Q: A loop proline sits just past an acidic helix in Prp, a ribosomal-processing cysteine protease from Allobaculum. That patch is the site for this nanobody.

Target sequence: MIRITVDLNQRNDIVSLQITGHADSAPYGKDLVCAGVSAVAITGLNAIDELFPDACDLECSNNRIRAAVRKPNAELQTALLMLATQLRNLAEDSAEYVTMETRQL

Starting nanobody: QVQLVESGGGSVQAGGSLRLSCAASGSTSGVEPNGWYRQAPGKQRELVAAISALGGTEYADFVKGRFTISRDNAKNTVYLQMNSLKPEDTAVYYCKARRRMTAGEPMKLNYWGQGTQVTVSS

Here is the predicted structure of the unmutated complex.
């Protein structure tokens, strides 16, 4: 099960985005779904870091990709919303393997 | 292994200028110096300036047009030109680089230089 978590502050700004989980055995094309989520998350967060240096703290470890917003920025929020929307579309298309949760902090 | 080597620090009188350099070595791909931070004794490390892959720049409010960040991609080097220096600019200045994430392996993403001292006398 891949878990995507988006945290919002009280103004509904994205303050963090996290992808966790790993593929177990995958009899139904789960490997394609994991590859798709990873590709969108990795390339999206790399692009955000290149466009908005120092705007986010990024972490990449075993089974976990995380971005935490350091500096609020309206253009950054649009870029994060774009990425979160892409990930939500993937989760809706592959709900057997991908869950997405939005949390109000 | 990636190493960031800062140079150009030193002592100057208030109103003077210094130019800091930071070069990445041992790096083969995906690691580019892109920012300068500073830390005065007893204070937290704070951003001074950052430069994006497209050349956009960001400066801390205290810079107020006195510093300019630039990058030479051929040398994989980032610079900080510091003009009109004030005693409150006295700090250790650190270069930062970020490695681009790639699929398939965990990796260290953030690299810091050892720091170079800048001292501004009144």
């Amino acid at each position: 099960m891949i878990r995507i978590t988006v945290d919002l502050n009280q103004r509904n700004d994205i303050v963090s985005l996290q992808i966790t989980g790993h593929a177990d055995s995958a009899p139904y094309g789960k490997d394609l779904v994991c590859a798709g989520v990873s590709a969108v998350a990795i390339t999206g967060l790399n692009a955000i870091d290149e466009l908005f240096p120092d705007a986010c703290d990024l972490e990449c470890s075993n089974n976990r990709i995380r971005a935490a917003v350091r500096k609020p920025n309206a253009e950054l929020q649009t870029a994060l919303l774009m990425l979160a929307t892409q990930l939500r579309n993937l989760a809706e298309d592959s709900a057997e393997y991908v869950t997405m949760e939005t949390r109000q902090l | 292994q990636v190493q960031l080597v800062e140079s150009g620090g030193g002592s100057v009188q208030a109103g003077g200028s210094l130019r800091l350099s930071c070069a990445a070595s041992g790096s083969t791909s995906g690691v580019e110096p892109n920012g300068w931070y500073r830390q005065a004794p007893g204070k937290q490390r704070e951003l001074v300036a950052a430069i994006s892959a497209l050349g956009g720049t960001e400066y801390a409010d205290f810079v107020k047009g006195r510093f300019t960040i630039s990058r030479d991609n051929a040398k994989n080097t980032v610079y900080l030109q510091m003009n009109s220096l004030k005693p409150e600019d006295t700090a250790v200045y650190y270069c930062k680089a970020r490695r681009r994430m790639t699929a398939g392996e965990p990796m260290k993403l953030n690299y810091w230089g050892q720091g170079t001292q800048v001292t501004v006398s009144s």

How do they meet?

A: All structures and binding effects here are computed, not measured, and numbering is sequential rather than by an antibody scheme. The binder's CDR2 loop rests on the target's Glu50, Leu51 and Pro53. Its CDR3 loop pairs Lys96 and Arg98 with target Asp54 and Asp49, and lays Met101 against target Ile42, Leu45 and Asn46.

Q: Does binding get better or worse with p.Gly56His in CDR2?

A: Better, the prediction says. Glycine makes no steady contact, whereas histidine lies against target Leu51. Binder Ser52 and the backbone of Leu54 also gain hydrogen bonds to target Glu50, though framework Leu47 leaves target Asp54. The ring probably helps seat the loop. This becomes the best design so far.

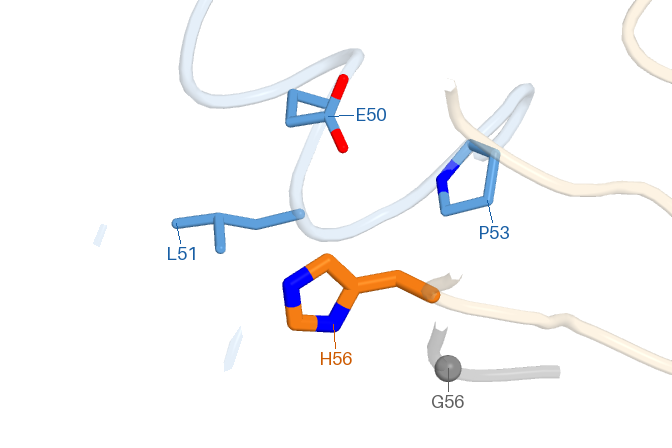
The p.Gly56His edit near Glu50, Leu51 and Pro53, with the old side chain gray, the new one orange and target residues blue. Only one of the repeated predictions is pictured each time, with dashes for its possible hydrogen bonds; the text follows the consensus of the predictions, so the two can differ.

Q: Claim: the CDR3 variant p.Ala103Pro beats the best design so far. Agree or disagree?

A: Disagree; predicted binding is about equal. Alanine grazes target Ile42 and proline packs against it, while binder His56 reaches target Pro53. The extra contact apparently adds little, and alanine stays.

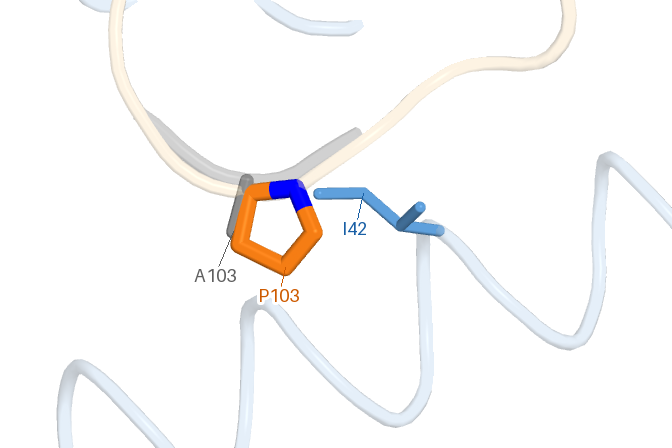
The p.Ala103Pro edit beside target Ile42.

Q: Would p.Tyr59Asp in CDR2, with p.Arg100Gln and p.Asn110Ser in CDR3, improve the binder?

A: Probably not; the model looks worse. Position 59 loses its faint contact with target Lys71, and position 110 its hydrogen bond to the target's Leu58 backbone. Glutamine still touches target Asn46, but the binder shifts, breaking Ser52's hydrogen bonds to target Glu50. No single edit can be blamed, and none is kept.

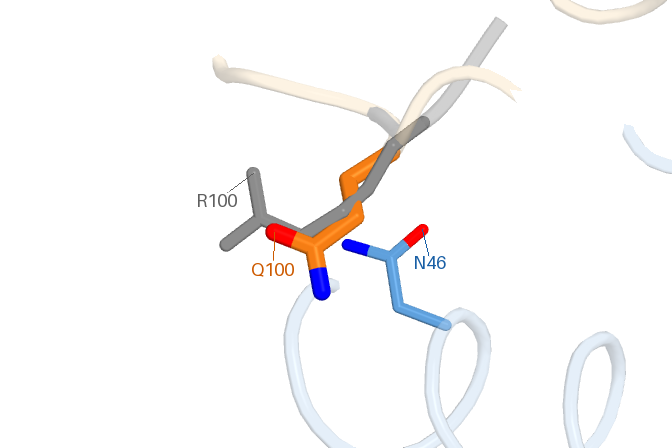
The p.Arg100Gln edit beside target Asn46.

Q: How does p.Ala103Ser compare with the best design so far?

A: It probably matches it in predicted binding. Serine, like alanine, only brushes target Ile42, and its hydroxyl finds no partner on the target. Alanine remains.

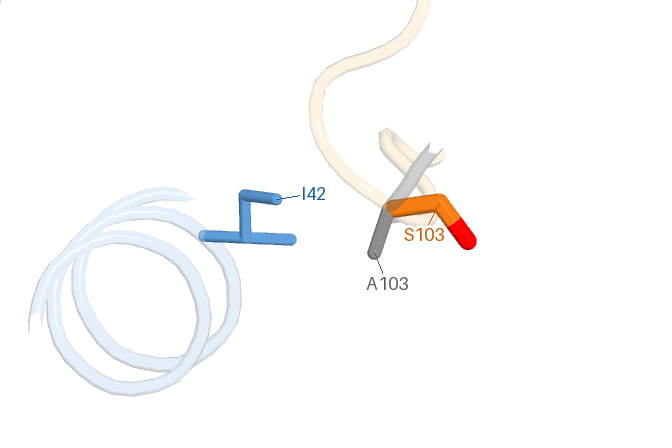
The p.Ala103Ser edit beside target Ile42.

Q: Choose a label for p.Ser52Asn in CDR2: beneficial, detrimental or neutral.

A: Strongly detrimental, as modelled. Serine hydrogen-bonds to both the side chain and backbone of target Glu50 and nestles against target Pro53. Asparagine merely touches Glu50, and binder Leu54 loses its hold there too. The amide seems too large for the spot, so serine stays.

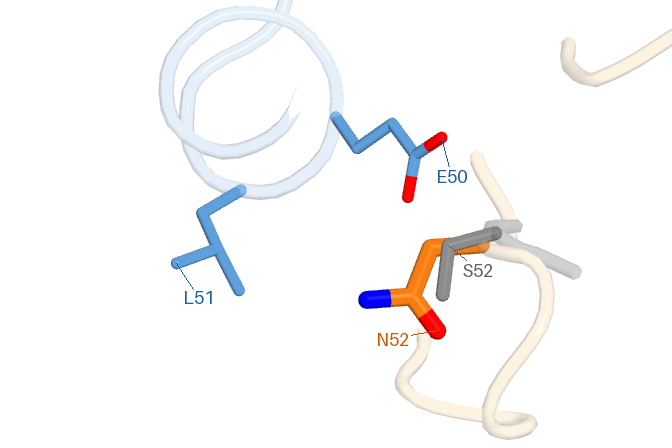
The p.Ser52Asn edit near target Glu50 and Leu51, with the old binder laid onto the new pose.

Q: Is binding better or worse with p.Arg100Leu?

A: Much worse, by prediction. Both side chains lie against target Asn46, yet the binder moves and its Ser52 loses target Glu50 and Pro53. The variant containing glutamine also shifts, so arginine's positive charge may help orient the binder on this acidic face, though its own contact doesn't show that. Arginine is retained.

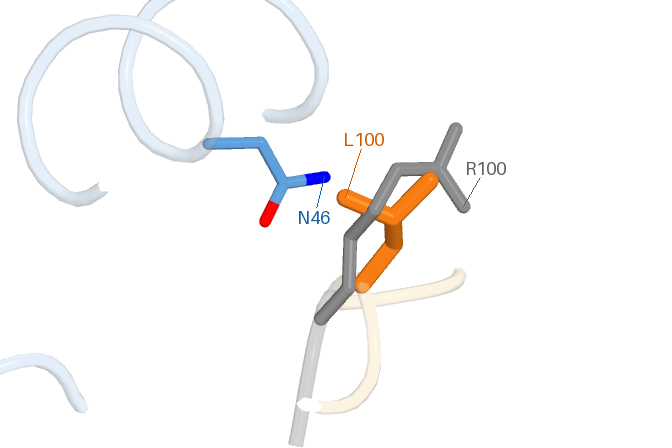
The p.Arg100Leu edit beside target Asn46.

Q: Claim: p.Ile51Tyr in CDR2 makes a better binder. Agree or disagree?

A: Disagree; it is predicted to bind far worse. Isoleucine hardly touches target Pro53, and with tyrosine no reliable complex emerges. The contacts don't explain this, but position 51 usually faces a nanobody's core, where a bulky ring could distort CDR2. The edit is dropped.

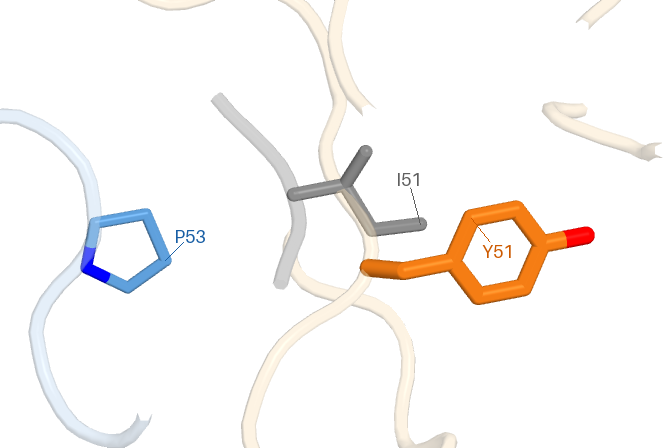
The p.Ile51Tyr edit near target Pro53.

Q: Would p.Ser52Arg help?

A: Probably not; predicted binding falls sharply, and the binder cannot be placed with confidence. Arginine might complement target Glu50 in charge, but it likely cannot fit where serine's hydroxyl sits. Serine stays.

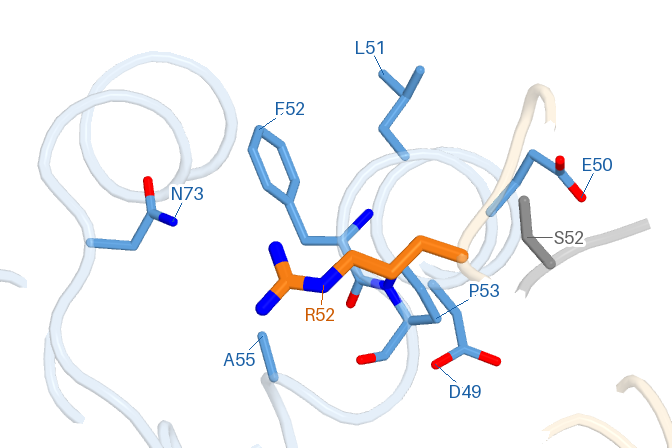
The p.Ser52Arg edit near target Asp49, Glu50, Leu51 and Pro53, with the variant laid onto the earlier pose.

Q: Evaluate p.Ser52Tyr with p.Leu54Tyr against the best design so far.

A: The variant is expected to underperform badly. Both original residues hydrogen-bond to target Glu50, leucine through its backbone, and the tyrosines leave no trustworthy pose. Crowding at 52 would fit the earlier results, but the edits cannot be separated. Both are discarded.

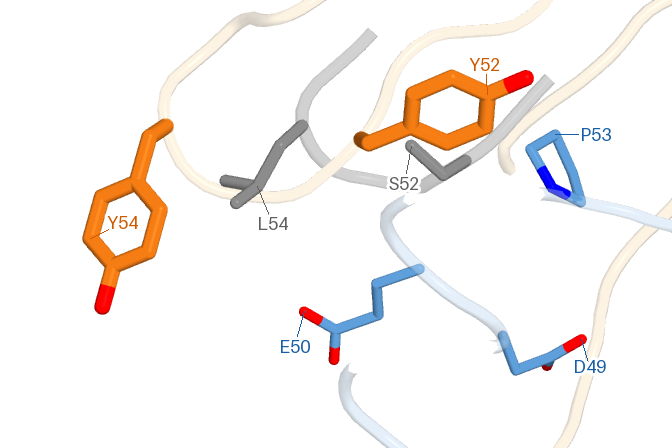
The p.Ser52Tyr and p.Leu54Tyr edits near target Asp49, Glu50 and Pro53.

Q: Is p.Ser52Thr with p.Tyr59Asp beneficial, detrimental or neutral?

A: Very detrimental, in the prediction. Threonine keeps the hydrogen bond to the target's Glu50 backbone but loses the one to its side chain. Binder Leu54 and His56 come away from target Glu50 and Leu51, and aspartate gives up tyrosine's light touch on target Lys71. Even an added methyl at 52 may be too much, though the aspartate could share the blame. Neither is kept.

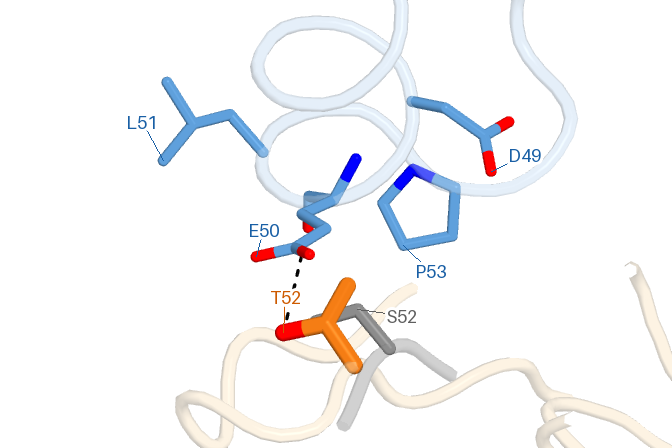
The p.Ser52Thr edit near target Asp49, Glu50, Leu51 and Pro53.

Q: What happens to binding with p.His56Gln and p.Glu58Pro in CDR2, plus p.Pro106Ser in CDR3?

A: It is predicted to get worse. Glutamine still covers target Leu51, and serine gains a backbone hydrogen bond to target Asn62. However, proline cannot keep glutamate's salt bridge to target Lys71, and binder Ser52 again loses its bonds to target Glu50. Disturbance of CDR2 is a plausible cause, and the variant is set aside.

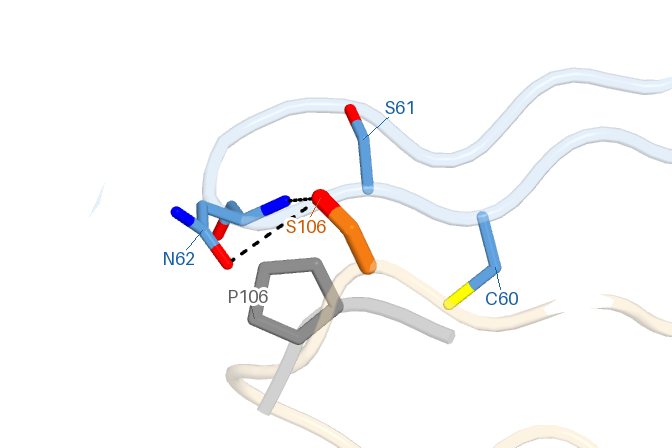
The p.Pro106Ser edit near target Cys60, Ser61 and Asn62.

Q: Claim: p.Glu32Asn in CDR1, with p.Leu54Gly and p.Tyr59Arg in CDR2, improves binding. Agree or disagree?

A: Agree, as a prediction. Position 32 has no steady contact either way, though the edit removes a negative charge from a binder facing an acidic site. Glycine sheds leucine's packing but keeps the backbone hydrogen bond to target Glu50. Arginine adds a backbone hydrogen bond to target Lys71, while binder Lys96 comes near the like-charged target Arg70. Credit cannot be divided, and all three carry forward.

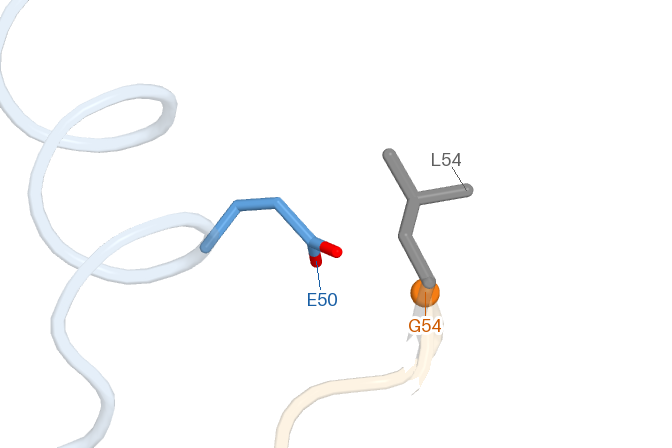
The p.Leu54Gly edit beside target Glu50.

Q: Would p.Ala50Gln and p.Glu58Thr in CDR2, with p.Lys96Asn in CDR3, improve the binder?

A: Probably not; the prediction is far worse, with no dependable placement. The edits enlarge a residue lying on target Pro53 and remove salt bridges from Glu58 to target Lys71 and from Lys96 to target Asp54. Crowding or lost charge pairing could be responsible. None is adopted.

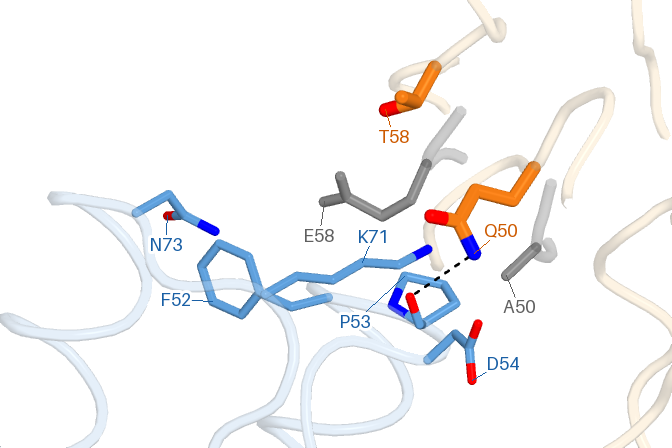
The p.Ala50Gln and p.Glu58Thr edits near target Pro53, Asp54 and Lys71.

Q: How does p.Ala103Pro fare on the updated design?

A: Its predicted binding matches the best design so far. Proline again makes fuller contact with target Ile42 than alanine does, to no clear benefit, so the design is unchanged.

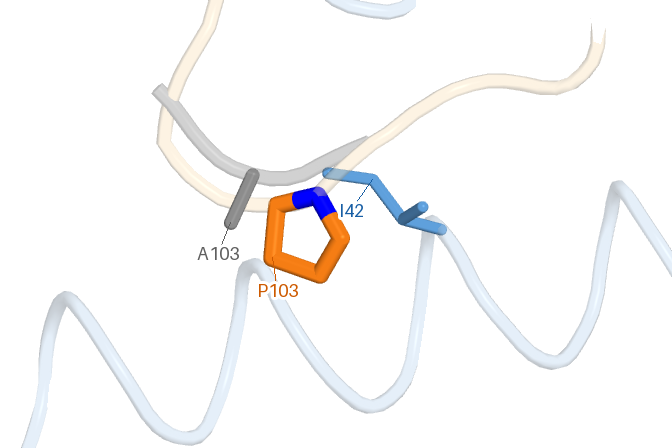
The p.Ala103Pro edit beside target Ile42.

Q: Label p.Glu58Asn combined with p.Ala103Pro: beneficial, detrimental or neutral?

A: Beneficial, as computed. Asparagine trades the salt bridge with target Lys71 for a hydrogen bond to the target's Pro53 backbone, and proline rests on target Ile42. Binder Asn34 and Ala50 engage target Asp54, Tyr37 stops packing on it, and Lys96 no longer crowds target Arg70. Since proline alone is neutral, asparagine probably drives the gain, perhaps because a shorter, uncharged amide suits this loop. Both are kept.

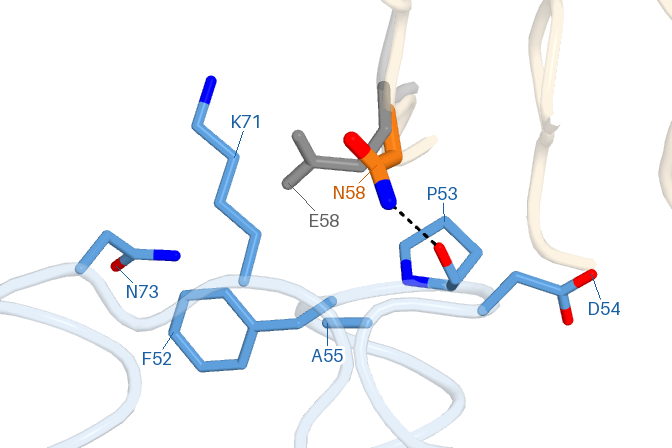
The p.Glu58Asn edit near target Pro53, Asp54 and Lys71.

Q: Does the p.Asn110Asp variant hold the target more tightly or more loosely?

A: Most likely neither, by prediction. Aspartate loses asparagine's hydrogen bond to the target's Leu58 backbone, but binder Met101 and Met107 gain contact with target Cys60, possibly compensating. Asparagine stays.

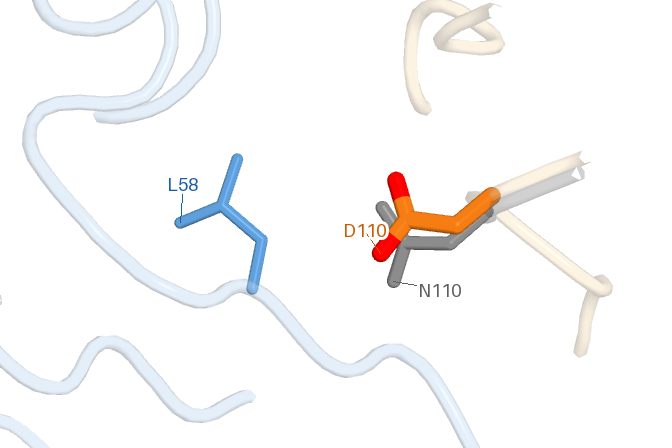
The p.Asn110Asp edit near target Leu58.

Q: Which design is best overall?

A: The one carrying p.Glu32Asn, p.Leu54Gly, p.Gly56His, p.Glu58Asn, p.Tyr59Arg and p.Ala103Pro. It has a confidently modelled interface and is predicted to bind far better than the start.

Final nanobody: QVQLVESGGGSVQAGGSLRLSCAASGSTSGVNPNGWYRQAPGKQRELVAAISAGGHTNRADFVKGRFTISRDNAKNTVYLQMNSLKPEDTAVYYCKARRRMTPGEPMKLNYWGQGTQVTVSS

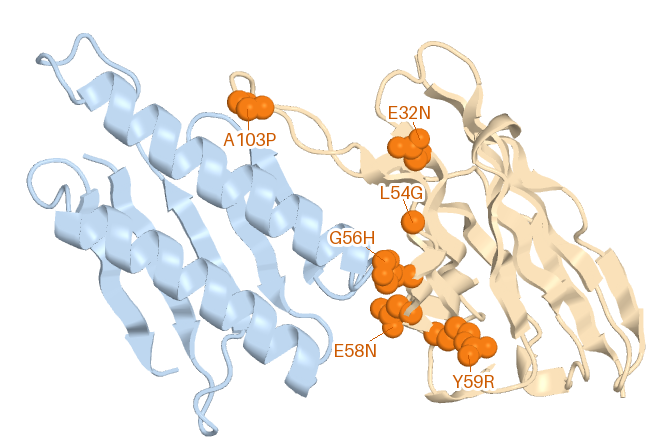
The final complex, with the target pale blue, the binder pale orange and side chains that differ from the start as orange spheres.

Q: What does this target want from a binder?

A: The predictions favor a close-fitting CDR2 around target Glu50, Leu51 and Pro53: a small serine hydroxyl at 52, a backbone hydrogen bond at 54, histidine at 56 and asparagine at 58. In CDR3, the best model pairs positive Lys96 and Arg98 with target Asp54 and Asp49, and sets Arg100 on target Asn46. Nonpolar Met101 and Leu109 cover the target's Ile42, Leu45 and Leu58, while position 103 accepts alanine, serine or proline.

The predictions argue against enlarging Ser52, putting tyrosine at 51 or replacing Arg100. They also warn against edits elsewhere that pull binder Ser52 off target Glu50.